# Side-chain changes in a minibinder against a Chloroflexota protein

The target was a pyridoxamine 5'-phosphate oxidase N-terminal domain-containing protein from Chloroflexota. Its site combined a loop with helical surfaces where arginines lay among hydrophobic side chains.

Target sequence: MAVFTPEQEEYVRARQVCVLGTGKRDGSPQLSMVTYLYDGMYLLISTTRASAKYANARHQPSVAVLVPDGRKQVVVYGTAEILEGKERDAAIIAIRAHQGDPLPADYDLERFGRRLDELRRIVIRVTPERAFSND

Starting minibinder, 78 residues: MSSFEKAKKAVERMNERGIDLEEVIRVLSEFVPENSEVFRKDFEKAKTDEEKIEEISEFVFLSKSPREVLRVLRGFLS

Computed backbone of the complex, before any changes:
């Protein structure tokens, strides 16, 4: 059964910025404004191993994503996984292309991956499970 | 315009102004310190315009806020 209505899916595909909600070990929430891409199956969010959102999502993978547009919002609840290596690389390229900043076609992808490792970049991949709109 | 196209323009301006990558990384490091540790050696090694474009574009592309990094860079090179 589809998680998004057609209207919700169109809304989420068309936007680039969201609020990610994660749970700290003590149960309190942590919120951050992040860029994302919805690729038709997953919400993809780039961050670093140094971030609170990474640490929280790693030990408590139940997360929420609020996609705002003025007073409108779609809130998505789902499960987070951490992407590294080539999957991370591909996800980051896709996120940036969605933002209008594609990598050149002949870019050195091995160099790119090594630089991402040095910067401690990872991708949080959220599988949507439930979605809610305010209308 | 992509980060890579904007880096090309930045290198052109560096050449016009006689500004080298050491000056650029110094300025960018104050704004994006997390990238400076990773990029410093490669900035020091870059000699050709192509190499400089690659380093600047990647610094920008891999920052948390490419738009803000580009604004800082343009201000420094203006």
């Amino acid at each position: 059964m589809a998680v998004f209505t057609p209207e919700q899916e169109e809304y989420v595909r068309a936007r680039q910025v969201c609020v990610l909600g994660t749970g700290k070990r003590d149960g309190s929430p942590q919120l951050s404004m992040v860029t994302y891409l919805y690729d038709g199956m997953y919400l993809l969010i780039s961050t670093t191993r140094a971030s609170a959102k990474y640490a929280n999502a790693r030990h408590q993978p139940s997360v929420a994503v609020l996609v705002p547009d003025g007073r409108k919002q779609v809130v998505v609840y789902g499960t987070a996984e951490i992407l590294e290596g080539k999957e991370r690389d591909a996800a980051i390229i896709a996120i940036r292309a969605h933002q209008g900043d594609p990598l050149p076609a002949d870019y050195d992808l091995e160099r790119f991956g090594r630089r991402l490792d040095e910067l401690r970049r990872i991708v949080i991949r959220v599988t949507p499970e439930r979605a809610f709109s305010n209308d | 315009m992509s980060s890579f196209e904007k880096a090309k323009k930045a290198v052109e301006r560096m050449n016009e102004r006689g500004i080298d990558l050491e000056e650029v990384i110094r300025v960018l490091s104050e704004f994006v310190p997390e990238n400076s540790e990773v990029f410093r050696k490669d900035f020091e090694k870059a000699k050709t315009d192509e190499e400089k474009i690659e380093e600047i574009s990647e610094f920008v592309f891999l920052s948390k806020s490419p738009r803000e990094v580009l604004r800082v860079l343009r201000g420094f090179l203006s």

Nothing here was measured: the structures were predicted, and every binding outcome was inferred from them.

At the start, the binder's helix 1 met the target loop from D101 to Y107, and helix 3 lay against target R115, E118 and L119. Helix 4 reached across the site, from target R96 to F112 and its neighbors. Each variant was built on the running best, initially the starting design.

1. The I25A/I53L change seemed to do nothing to predicted binding. These positions, in binder helices 2 and 4, made no lasting contact with the target before or after, which may explain the tolerance. The starting design stayed in place.

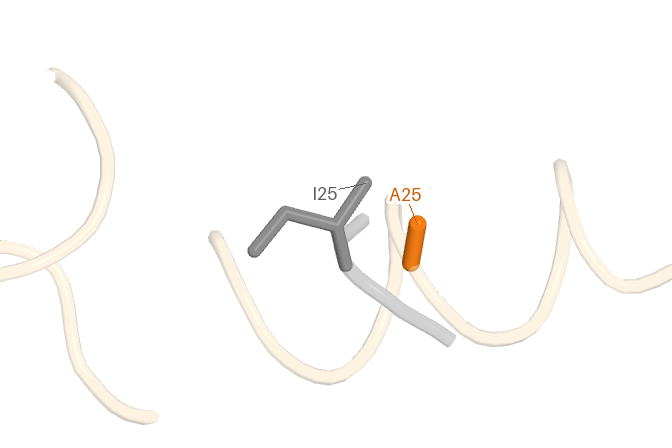
I25A, with no target residue near enough to draw; close-ups show old side chains in gray, new ones in orange and target residues in blue. Throughout, dashed lines are the polar contacts of just the one model drawn; only those that persist from model to model count as bonds in the text.

2. Versus the running best, the S3K/V38N variant was predicted to be a far weaker binder. S3 in helix 1 had hydrogen-bonded to target D101, while V38 in helix 3 had rested against target E118 and L119. The variant could not be placed reliably, so its contacts were unknown, and either mutation could have been responsible.

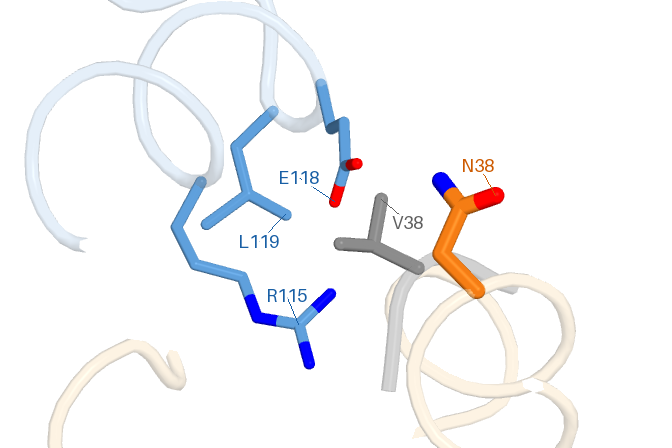
V38N beside target R115, E118 and L119.

3. With F61M, the binder was predicted to bind much more tightly, and this became the running best. The helix 4 phenylalanine had touched target R96, D101, L103 and F112. Methionine kept the backbone hydrogen bond to R96 and settled against L103 and Y107. Its flexible chain may have fitted beside the loop better than a rigid ring, even though some neighboring contacts disappeared.

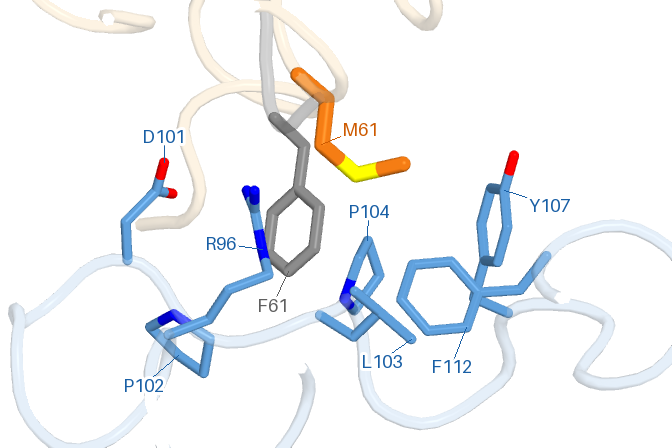
F61M among target residues including R96, L103, Y107 and F112.

4. The E58I/L62M change seemed to hurt predicted binding badly. In helix 4, E58 had hydrogen-bonded to target Y107 and formed salt bridges with R111 and R115, whereas isoleucine merely touched Y107. M62 kept leucine's contacts with target F112, R115 and L119 and added L116. Lost charge pairing was a plausible cause, though neither mutation was tested alone.

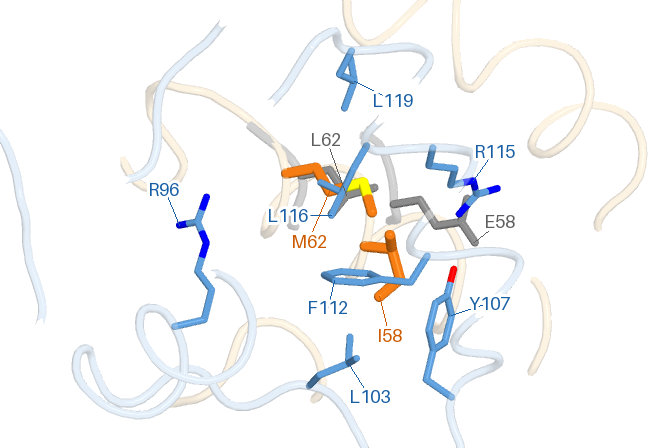
L62M and E58I near target Y107, F112, R115, L116 and L119.

5. Against the running best, N35G/F39L was probably the weaker binder, as modelled. In helix 3, F39 had leaned on target R115 and L119, but the smaller leucine held no steady contact. Position 35 only grazed L119 either way, although glycine might also have loosened the helix.

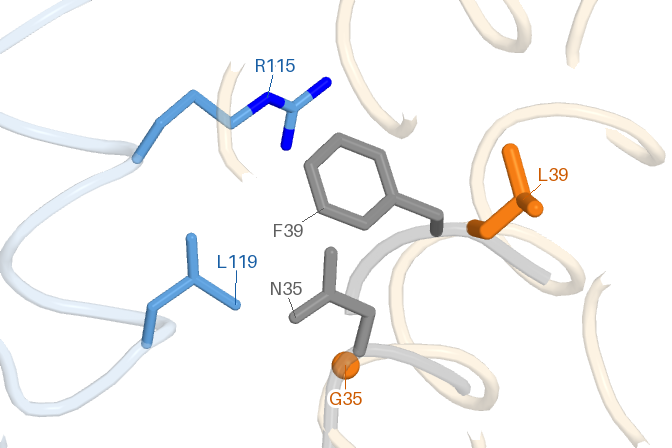
F39L and N35G with target R115 and L119.

6. With E5Q/N35D, the binder was expected to bind about as tightly, and the running best was unchanged. Position 5 in helix 1 still just brushed target P104. D35 made fuller contact with target L119, and binder L62 gained a backbone hydrogen bond to target R121, without evident benefit.

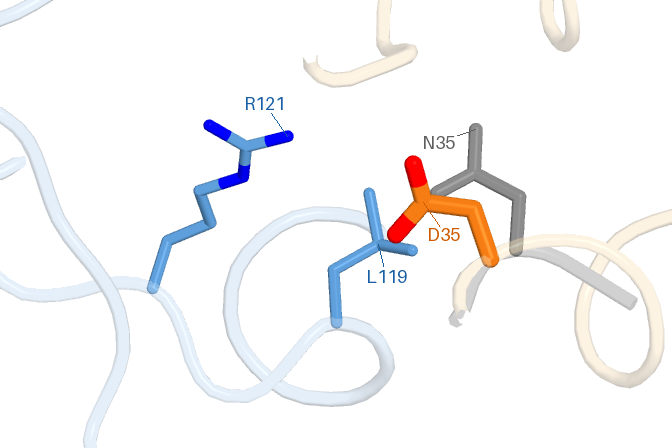
N35D near target L119 and R121.

7. The V38Y change appeared to do serious harm to predicted binding. Valine had nestled against target R115, E118 and L119. Tyrosine still touched E118 and L119 but met R115 through a backbone hydrogen bond instead. The ring may have been too bulky, though the contacts alone did not explain so large a drop.

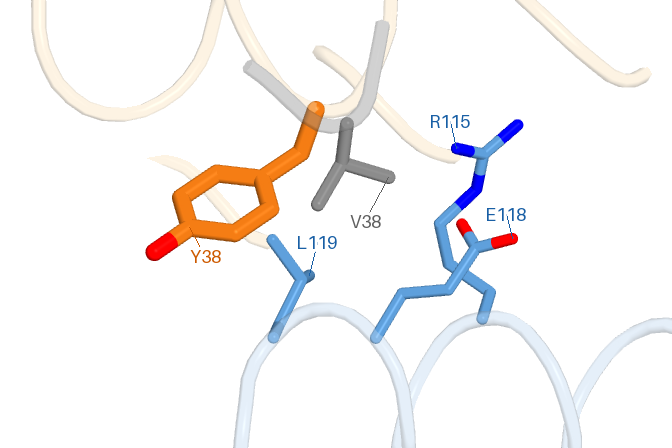
V38Y beside target R115, E118 and L119.

8. Compared with the running best, F4W/L62M was computed to be much the weaker binder. In helix 1, tryptophan kept phenylalanine's contact with target P104 but lost Y107. M62 again reached target L116, while binder F39 lost target L119. Both L62M variants fared very poorly, casting suspicion on methionine without isolating it.

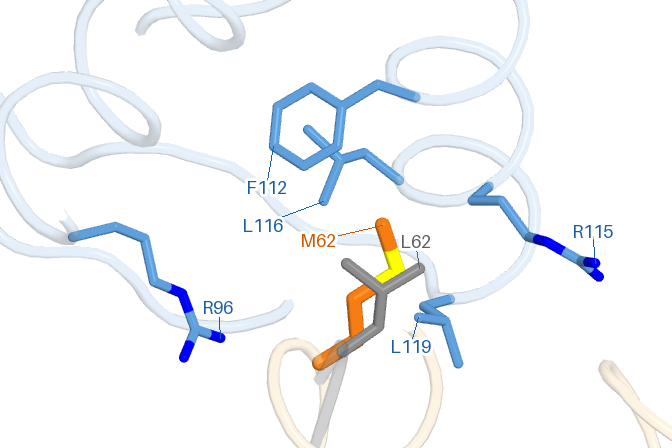
L62M near target F112, R115, L116 and L119.

9. With E58W/L62Q, the modelled binder appeared to bind less tightly. Tryptophan spread over target Y107, D108, R111 and F112 but gave up glutamate's salt bridges. Glutamine hydrogen-bonded to the F112 backbone and lost L119. The new contacts apparently could not make up for removing a charge and a hydrophobic side chain together.

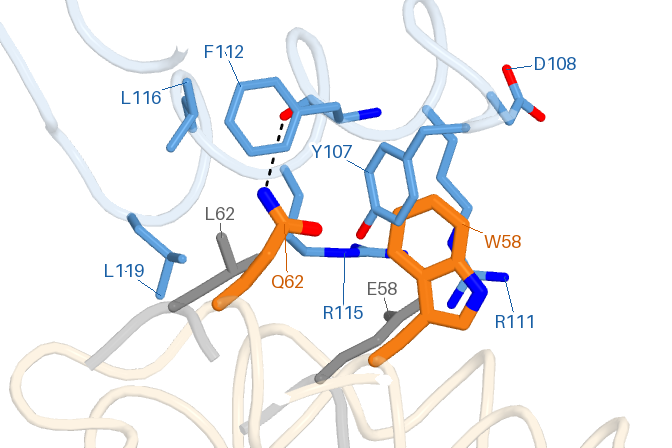
E58W and L62Q with target residues including Y107, R111, F112 and R115.

10. The N35L change seemed to hurt predicted binding. Leucine pressed against target L119, which asparagine had only skimmed, but binder F39 lost that residue and E58 stopped packing against target R111. A new hydrophobic contact may thus have displaced more useful ones.

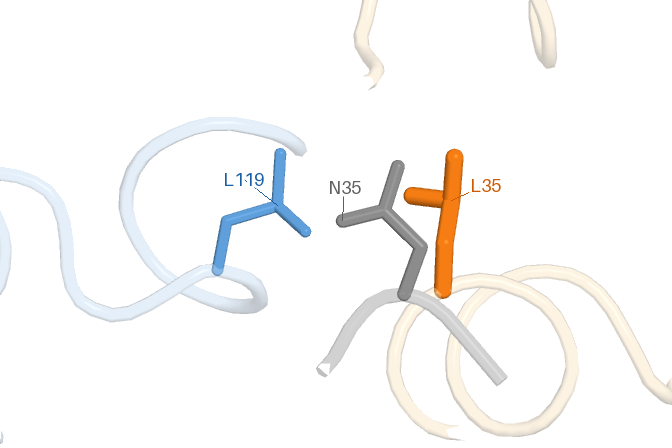
N35L next to target L119.

11. Versus the running best, F39Y/E58T was predicted to be the weaker binder. Y39 retained target L119 but lost R115. T58 touched R115 and preserved the hydrogen bond to target Y107, yet being neutral it formed no salt bridges. This hinted that glutamate's charge mattered, although F39Y could have contributed.

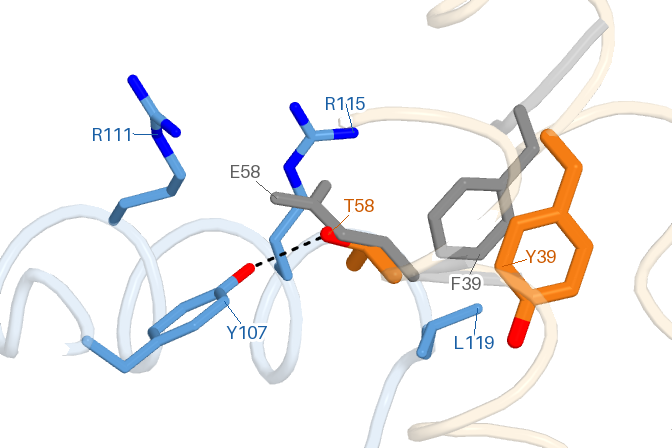
E58T and F39Y with target Y107, R111, R115 and L119.

12. With S2N/E58W, the binder was expected to bind far less tightly. Position 2, just before helix 1, traded contact with target P104 for a hydrogen bond to the P102 backbone. W58 touched only target Y107 this time, and the loss of glutamate's polar interactions was again a likely cost.

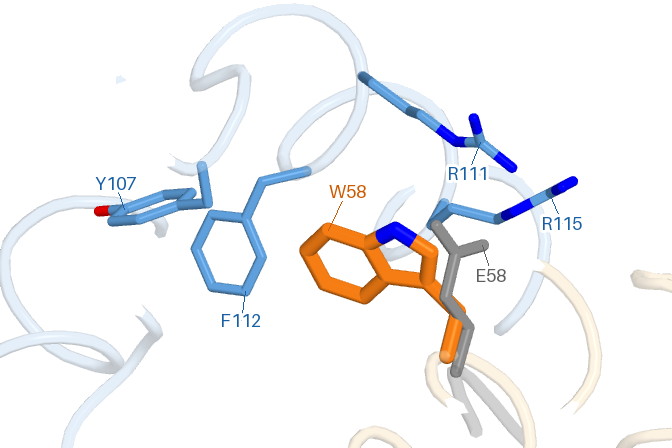
E58W near target Y107, R111, F112 and R115.

13. The S3H change appeared to weaken computed binding. Serine had hydrogen-bonded to target R96 and D101 in the running best. Histidine kept the bonds to D101 and packed against it, but lost R96, suggesting that a small hydroxyl group fitted this polar spot better.

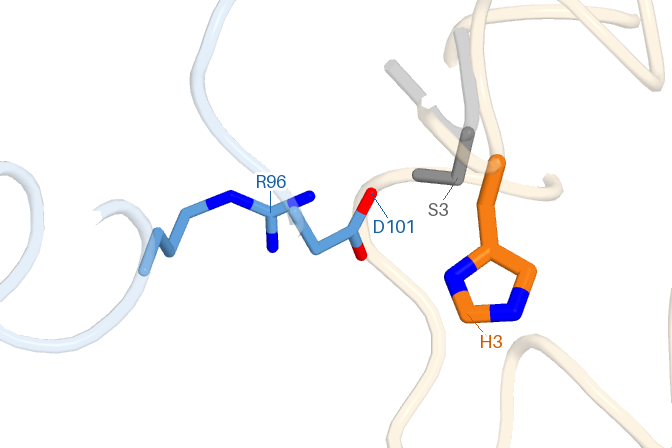
S3H with target R96 and D101.

14. Next to the running best, S3N/E58V was modelled as a far weaker binder. Like histidine, N3 held target D101 and let go of R96. V58 touched target Y107 but could supply neither glutamate's hydrogen bond nor its salt bridges. The losses may have added up.

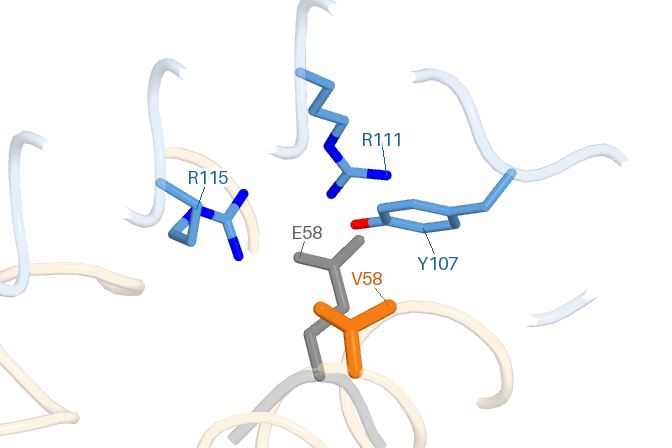
E58V near target Y107, R111 and R115.

15. With E54F/R67E, the binder was predicted to bind more tightly, and both mutations joined F61M in the running best. E54 in helix 4 had no stable target partner, whereas phenylalanine lay against target R111, as aromatic rings often do with arginine. Position 67 in helix 5 stayed off the interface. The ring offered the more direct explanation, but the charge reversal might also have suited this arginine-rich site.

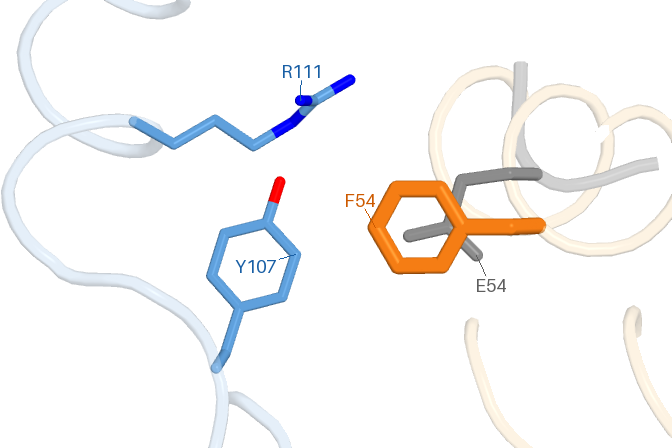
E54F beside target Y107 and R111.

16. The F4Y/V38F change seemed to damage predicted binding severely. F4 had rested on target P104, and V38 on target E118 and L119. No dependable arrangement of the new complex emerged. The result echoed V38Y, consistent with rings fitting poorly at position 38, though F4Y could not be cleared.

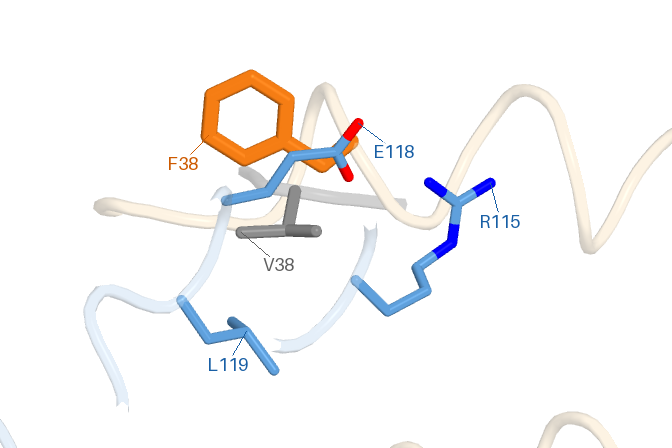
V38F with target R115, E118 and L119.

17. Versus the running best, E55I/L62F was predicted to be the stronger binder, and both helix 4 mutations were carried forward. I55 surrendered glutamate's salt bridges to target R111 and R115 and left the interface. F62 kept target F112, R115 and L119 while adding Y107 and L116. Binder F39 also regained L119, and F54 reached Y107. Broader hydrophobic packing plausibly outweighed the lost charge pairing.

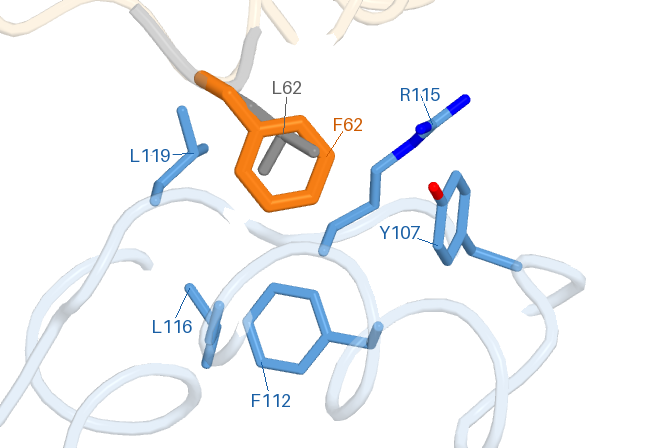
L62F among target Y107, F112, R115, L116 and L119.

18. With M61Q/F62V, the binder was computed to bind much less tightly. M61 had covered target R96, L103, P104 and Y107, and F62 the adjoining patch around F112. Making one polar and shrinking the other probably undermined that packing, but the complex was too uncertain to show new contacts.

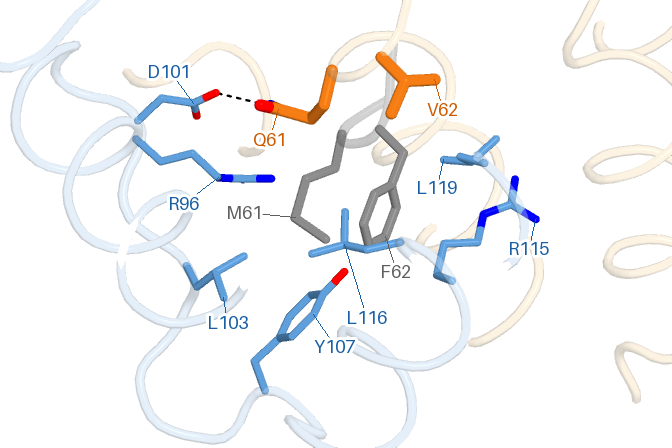
F62V and M61Q near target residues including R96, L103, Y107 and L116.

The best design overall was variant 17, carrying E54F/E55I/M61 in place of F61/L62F/R67E relative to the start. Its modelled interface was confident, and it was predicted to bind far better than the starting design.

Final sequence: MSSFEKAKKAVERMNERGIDLEEVIRVLSEFVPENSEVFRKDFEKAKTDEEKIFIISEFVMFSKSPEEVLRVLRGFLS

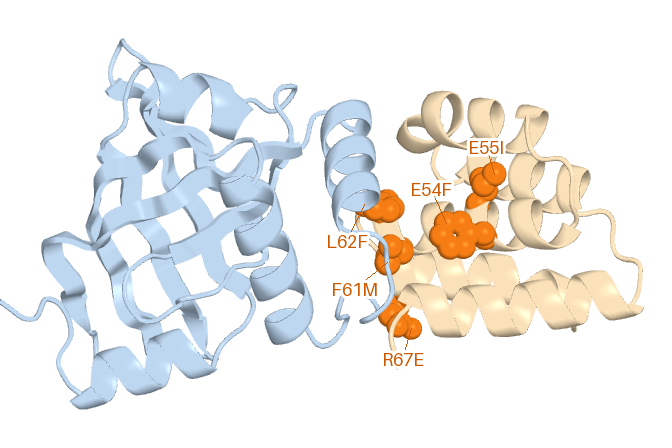
The final complex, with the target in pale blue, the binder in pale orange and side chains that differ from the start as orange spheres.

The predictions favored a binder with a hydrophobic center on helix 4: flexible methionine at 61 against target L103, P104 and Y107, and phenylalanine at 62 against F112, L116 and L119. Beside these, they favored phenylalanine at 54 over target R111 and glutamate at 58, linking target Y107, R111 and R115. Every variant that replaced E58 fared worse, whereas E55 could be given up alongside L62F. Of these preferences, only M61 was tested alone.

Around that center, the favored binder kept a small hydrogen-bonding serine at 3 for target D101, a compact valine at 38 for E118 and L119, and phenylalanines at 4 and 39. Binder D42, never varied, formed a salt bridge with target R115. The predictions argued against larger residues at 3, rings at 38 and leucine at 35. On the evidence of paired mutations, they also discouraged neutral residues at 58, glutamine at 61, and methionine, glutamine or valine at 62.